# Nanobody design against a BrnT family toxin

The target was a BrnT family toxin from an unclassified Methylobacterium.

Target sequence, possibly one domain of the protein: MPPDGFEGDERKRVLNLEKHGIDFRDAIGVFDHPHLTVETIRNEEVRKVSLGKMDQCVIALVWTDRVGIIRVISARAARRDERQAYTARFGA

Starting nanobody (VHH), numbered sequentially along the chain: EVQLVESGGGLVQPGGSLRLSCAASDYTFSSYDMGWYRQAPGKGREFVAAISWSGSTNYADSVKGRFTISRDNSKNTVYLQMNSLRAEDTAVYYCAALSSRSVNFDYWGQGTQVTVSS

This is the structural model for those sequences.
């Protein structure tokens, strides 16, 4: 499903790239491919985690919905349980 | 509400081919990721193939090289071309319209039976 738009904090993008080696601008590409989205709660805020492949690896894109706009919070390698959820939906 | 209707199932010999179709009722079909899943008797439903709204595909390892998923947005239809069929491919095949935003918005068809037998 094509998103209506993306936004993200430029400082967070740079910090995420330094910490995880993943640029938000690249990570949003998971929405162009088969992916799995789940909800989680952090500090009483509903967040979404989209699991998809980037460069042969499953990544986790953490985001929130801001009036139909995807606001990216972080992008990181998927944990083992997240990779298992991805493969349950899409196979190994 | 999205309604999905599968067709094209049937009985085929090993090594044969079938083409499944899944017609969608919703004019926003081009915005969905679409998938094929299958369920053999006594087993859980398993992933077969998916195609994103942009045409990017993913396949289960067991079907790579034999099955091809495609979509025709002008006909609101997704296809599964199944070649080199094997007995292990016997299952009910389900079409799904997959939400990119929440698992709770998946829509499923009623299924079509594929039987691979001598």
């Amino acid at each position: 499903m094509p998103p209506d738009g993306f936004e993200g904090d430029e400082r967070k993008r740079v910090l995420n790239l330094e910490k995880h080696g993943i640029d938000f601008r690249d990570a949003i590409g998971v929405f162009d491919h088969p992916h799995l989205t789940v909800e989680t709660i952090r500090n009483e805020e509903v967040r979404k985690v989209s699991l998809g492949k980037m460069d042969q690896c499953v990544i986790a894109l953490v985001w929130t919905d801001r009036v139909g706009i995807i606001r990216v919070i972080s992008a990181r390698a998927a944990r083992r349980d997240e990779r298992q959820a991805y493969t349950a939906r899409f196979g190994a | 509400e999205v309604q999905l209707v599968e067709s094209g199932g049937g009985l085929v010999q090993p090594g044969g081919s079938l083409r499944l179709s899944c017609a969608a009722s919703d004019y926003t079909f081009s915005s969905y990721d679409m998938g094929w899943y299958r369920q053999a008797p006594g087993k859980g439903r398993e992933f077969v193939a998916a195609i994103s709204w942009s045409g990017s595909t993913n396949y289960a390892d067991s079907v790579k090289g034999r099955f091809t998923i495609s979509r025709d947005n002008s006909k609101n239809t997704v296809y599964l071309q199944m070649n080199s069929l094997r007995a292990e491919d016997t299952a009910v095949y389900y079409c799904a319209a997959l939400s990119s935003r929440s698992v709770n918005f998946d829509y499923w068809g009623q299924g079509t039976q594929v039987t691979v037998s001598s």

All structures and outcomes here are computed predictions, and none was measured in a laboratory.

## S to A at position 99

Swapping S to A at position 99, in the binder's CDR3, improved the modelled interface. S99 had made no consistent contact with the target, whereas A99 formed a hydrogen bond through its backbone to target R89. Elsewhere, binder S52 gained contact with target P34, and binder R101 settled against target F31 and made a backbone hydrogen bond to H35. Since the methyl group of alanine cannot supply such bonds, the swap probably helped by changing how the loop sat. This variant became the reference.

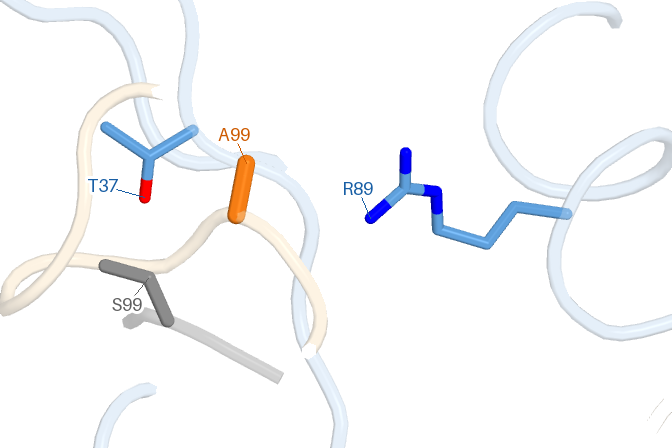
S to A at position 99 near target T37 and R89, with the old side chain in gray, the new one in orange and target residues in blue. Here and below, any dashes link polar atoms that lie close in one sampled model; the text counts only contacts that most of the models share.

## N to D at position 58

With N to D at position 58, in CDR2, predicted binding was weaker. N58 had rested against target P34, but the variant could not be placed on the target with confidence. Aspartate keeps the shape of asparagine while adding a negative charge and losing a hydrogen bond donor, and either change may have suited this spot poorly. N58 was kept.

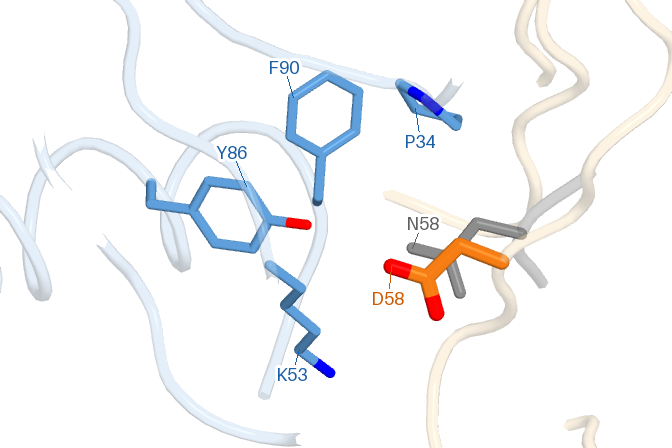
N to D at position 58, with target P34, K53, Y86 and F90.

## S to M at position 56

The modelled interface deteriorated sharply on swapping S to M at position 56, also in CDR2. S56 had both hydrogen-bonded to target H33 and lain against it. Methionine is longer and has no hydroxyl, so it probably gave up that bond and crowded the histidine. No reliable binding pose emerged, and the swap was dropped.

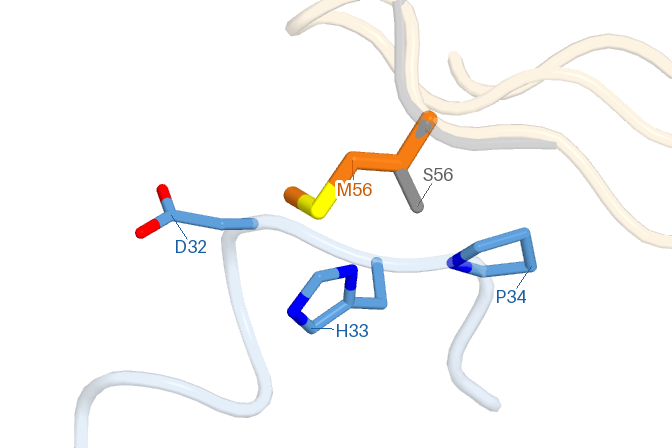
S to M at position 56, with the variant overlaid on the reference pose beside target D32, H33 and P34.

## S to F at position 52

The swap of S to F at position 52 made predicted binding much weaker. In the reference, this CDR2 serine hydrogen-bonded to the backbone of target D32 and fitted against H33 and P34. The variant's position on the target was uncertain. A phenyl ring cannot replace that bond and was probably a poor match for a space occupied by a small polar group. The reference stood.

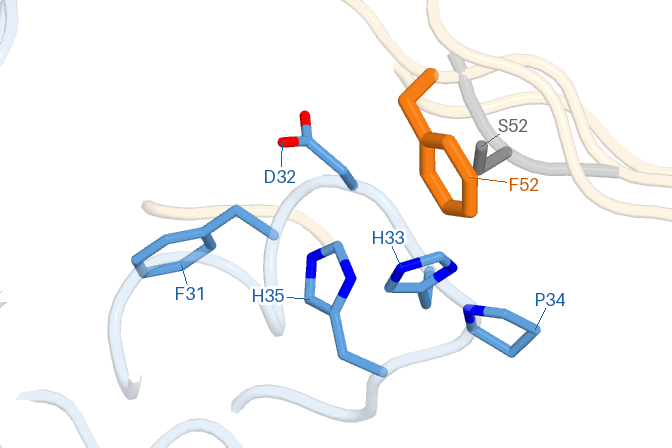
S to F at position 52, with target F31, D32, H33, P34 and H35.

## S to T at position 52

S to T at position 52 caused a large deterioration in the modelled interface. Threonine retains a hydroxyl that could in principle reach the backbone of target D32, yet the prediction found no convincing pose. Its extra methyl group may have crowded target H33 and P34 or turned the hydroxyl away, suggesting that the site depended on serine's exact geometry. S52 stayed.

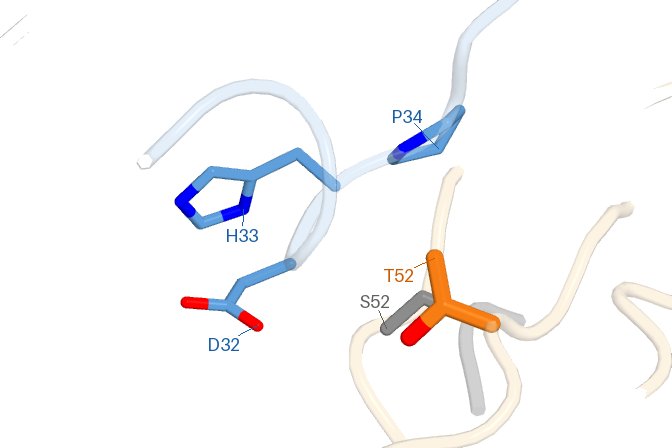
S to T at position 52, with target D32, H33 and P34.

## D to Q at position 106

Predicted binding was far weaker after swapping D to Q at position 106, in CDR3. D106 had formed a salt bridge with target R89. Glutamine can hydrogen-bond but is neutral, and the variant had no dependable pose. The missing charge pair was the likely cause, and the swap was discarded.

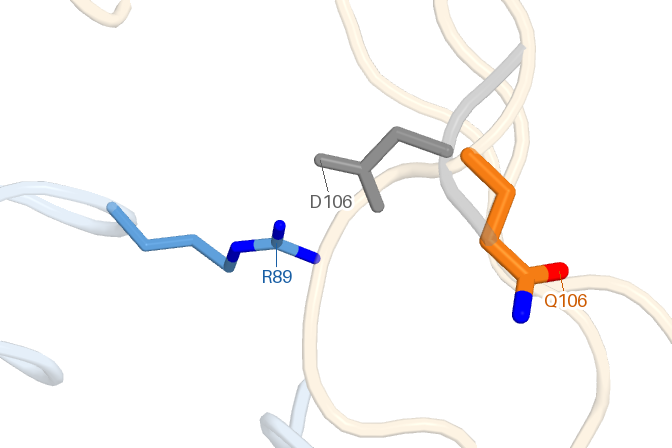
D to Q at position 106, with the variant overlaid on the reference pose beside target R89.

## W to F at position 53

Swapping W to F at position 53, in CDR2, left the modelled interface essentially unchanged. W53 had hydrogen-bonded to the backbone of target F31. F53, which lacks the indole NH, only grazed target F31 and D32, while binder L98 gained contact with target R89. Either the lost bond mattered little or the new contact offset it. The reference kept W53.

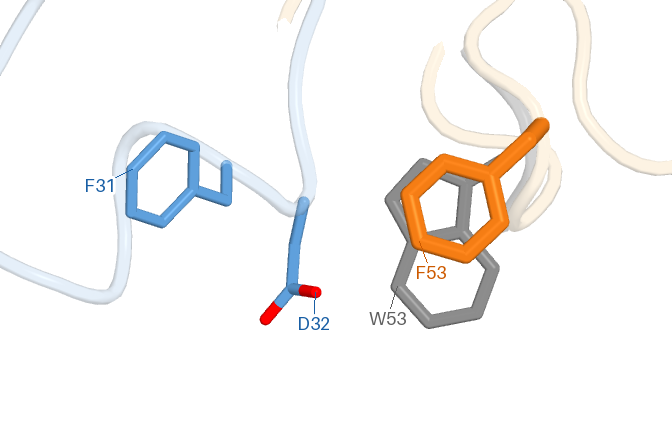
W to F at position 53, with target F31 and D32.

## D to S at position 106

The variant with S in place of D at position 106 had much weaker predicted binding. Serine is short and uncharged, so it could not reproduce the salt bridge to target R89, and the binder's placement was again unreliable. As with glutamine, polarity alone seemed insufficient. D106 was retained.

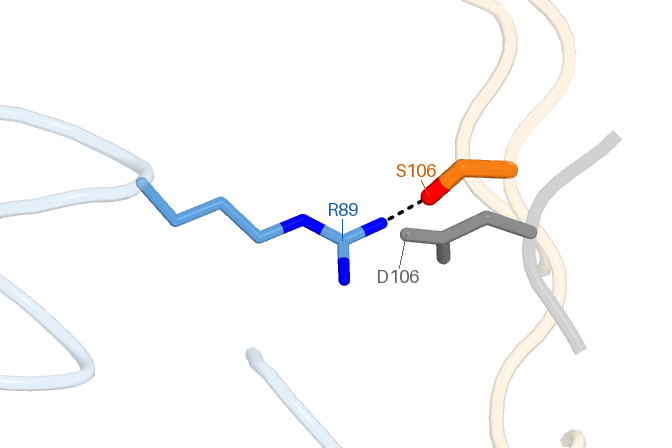
D to S at position 106, with target R89.

## R to T at position 101

The modelled interface deteriorated with R to T at position 101, in CDR3. R101 had lain against target F31, W63 and I70 and made backbone hydrogen bonds to H35 and T37, whereas T101 only leaned on T37. Binder S100 and S102 gained backbone-to-backbone hydrogen bonds with target T37, and binder L98 met target R89, but these did not make up the difference. Threonine was probably too short to reach the hydrophobic patch that arginine had covered. The swap was not kept.

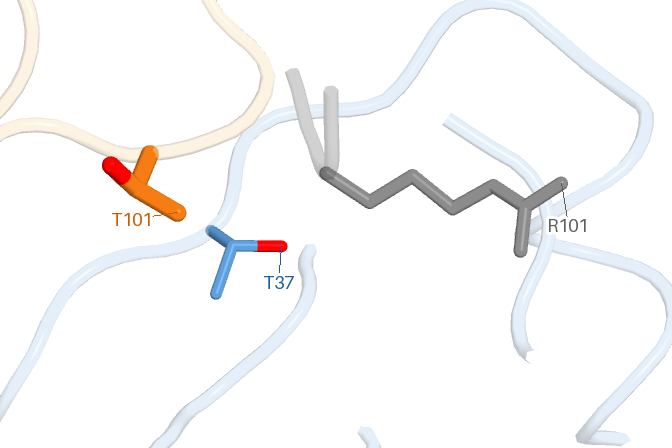
R to T at position 101, with the reference binder overlaid on the variant's pose beside target T37.

## N to R at position 104

N to R at position 104, in CDR3, gave stronger predicted binding. N104 had hydrogen-bonded to target K48, while R104 only brushed target E39. A positive charge near a glutamate might be favorable, but no salt bridge was seen, and the contacts did not explain the gain. This variant became the reference, carrying A99 and R104.

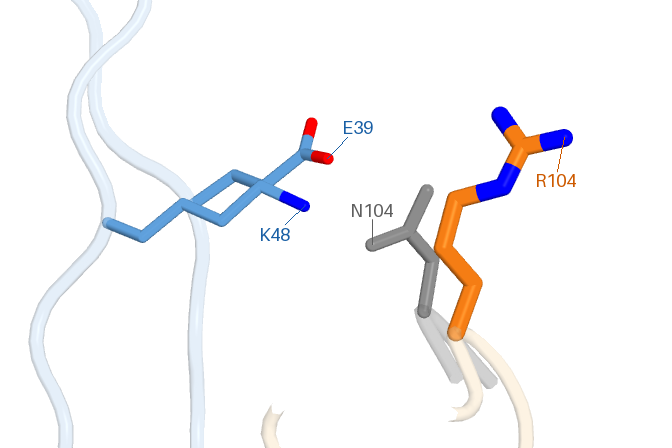
N to R at position 104, with target E39 and K48.

## S to R at position 100

Swapping S to R at position 100 made the modelled interface deteriorate severely. This CDR3 serine had sat against target H35, and with arginine there the prediction did not settle on a trustworthy pose. The long, charged side chain may have lacked room and displaced the loop. S100 remained.

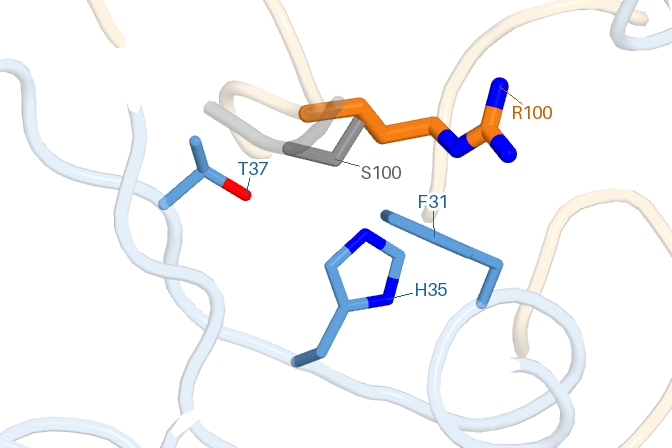
S to R at position 100, with target F31, H35 and T37.

## R to K at position 101

Predicted binding stayed about level with R to K at position 101. Like arginine, lysine lay against target F31 and W63 and kept the backbone hydrogen bonds to H35 and T37, although it no longer reached I70. Binder N58 exchanged its contact with target P34 for a hydrogen bond to the backbone of F90. Both side chains have a long aliphatic stem, which probably let them cover the patch similarly. The reference was unchanged.

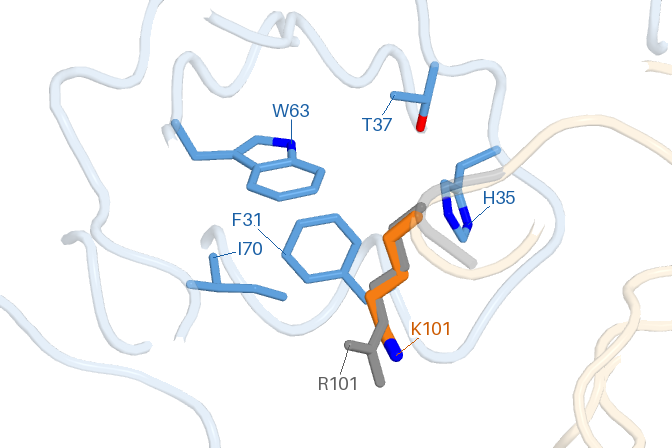
R to K at position 101, with target F31, H35, T37, W63 and I70.

## R to Y at position 101

With R to Y at position 101, the modelled interface improved greatly. Y101 preserved arginine's contacts with target F31, W63 and I70 and its backbone hydrogen bonds to H35 and T37. It also lay against target P3 and H35 and hydrogen-bonded to the backbone of M1 and P2. Elsewhere, binder S31 made a backbone-to-backbone hydrogen bond with target M1, binder W53 touched M1, and binder N58 bonded to the backbone of target F90.

The aromatic ring probably filled the hydrophobic patch better than a flexible charged chain, while its hydroxyl held the target's N-terminus. Y101 joined A99 and R104 in the new reference.

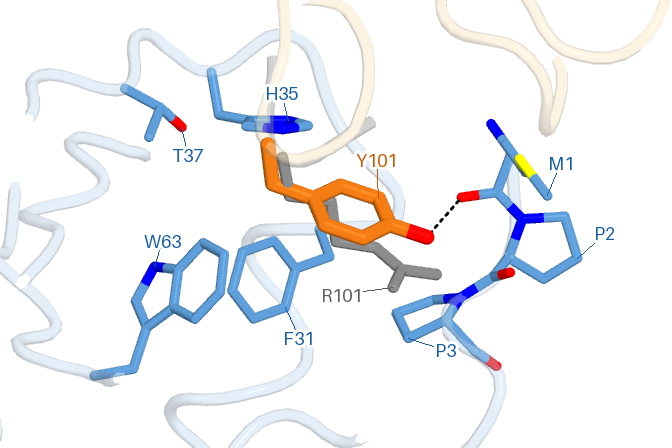
R to Y at position 101, with target M1, P2, P3, F31, H35, T37 and W63.

## Y to F at position 101

Y to F at position 101 weakened predicted binding. F101 kept the ring contacts with target P3, F31, H35, W63 and I70, along with the backbone hydrogen bond to H35. The bonds to target M1 and P2 disappeared, as did the backbone bond to T37. Because the two side chains differ only by a hydroxyl, that group appeared to contribute beyond what the ring provided. Y101 was kept.

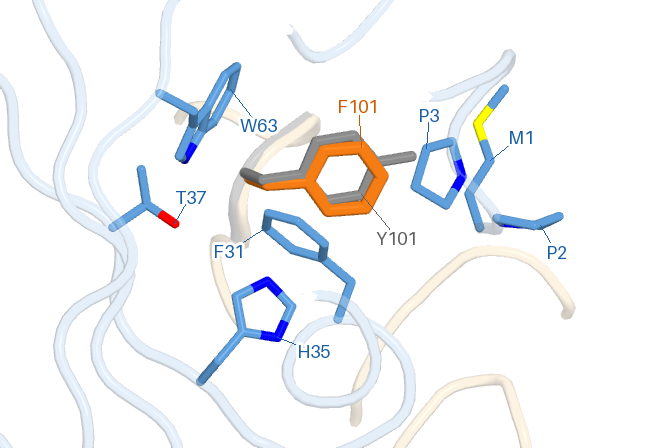
Y to F at position 101, with target M1, P2, P3, F31, H35, T37 and W63.

## S to G at position 52

The modelled interface deteriorated heavily when S was swapped to G at position 52. Glycine lost serine's hydrogen bond to the backbone of target D32 and its contact with H33, and only skimmed P34. Binder W53 gained contact with target H35 but lost its bond to the F31 backbone, and binder N58 came away from target P34. Together with the phenylalanine and threonine variants, this suggested that both the size and the hydroxyl of serine were needed to seat CDR2. The reference stood.

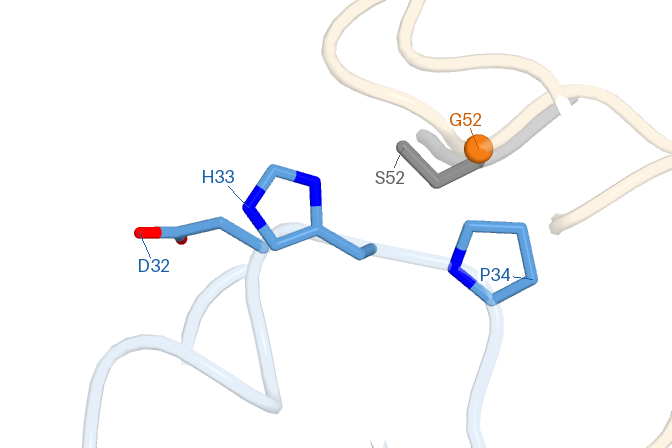
S to G at position 52, with target D32, H33 and P34.

## D to K at position 106

Swapping D to K at position 106 left predicted binding far weaker. Lysine replaced the acidic partner of target R89 with a positive charge that would be expected to repel it, and no credible pose was found. The neutral replacements had also fared badly, so losing the salt bridge may have been enough by itself. D106 stayed.

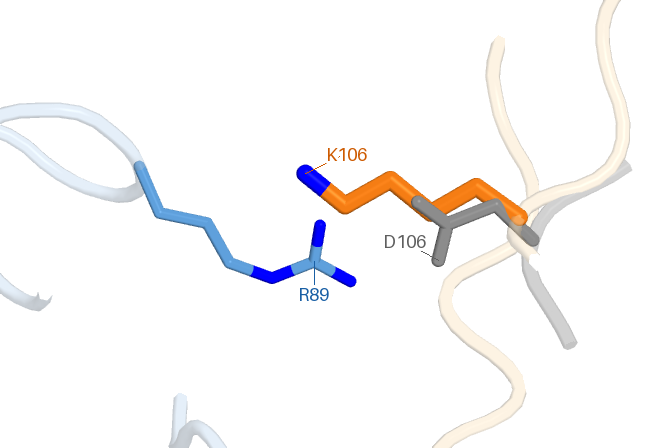
D to K at position 106, with the variant overlaid on the reference pose beside target R89.

## The final design

The best design combined S to A at position 99, R to Y at position 101 and N to R at position 104. Its interface was confidently modelled, and its predicted binding was much stronger than that of the starting nanobody.

Final sequence: EVQLVESGGGLVQPGGSLRLSCAASDYTFSSYDMGWYRQAPGKGREFVAAISWSGSTNYADSVKGRFTISRDNSKNTVYLQMNSLRAEDTAVYYCAALASYSVRFDYWGQGTQVTVSS

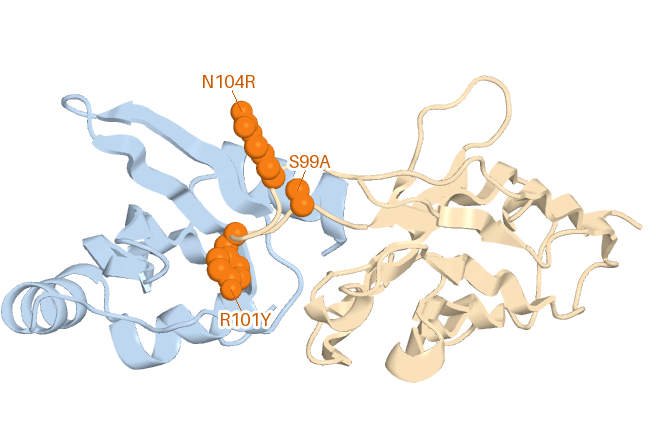
The whole final complex, with the target in pale blue, the binder in pale orange and the side chains that differ from the start as orange spheres.

## What the target wants from a binder

The predictions favored tyrosine at binder position 101, with its ring on the patch formed by target P3, F31, H35, W63 and I70 and its hydroxyl at the target's N-terminus. Nearby in CDR3, they favored alanine at 99, serine at 100 and, for unclear reasons, arginine at 104.

Along target D32 to P34, they favored small polar side chains, namely binder S52, S56 and N58. Binder position 53 accepted either tryptophan or phenylalanine.

At target R89, they favored a negative charge, supplied by binder D106. Binder Y37, F47, A50 and L98 also met the target's R89 to G91 stretch, though none was varied.

In the models, the swaps to avoid were those that removed the charge at binder position 106, replaced S52, added bulk at 56 or 100, put aspartate at 58, or left 101 too short or without its hydroxyl.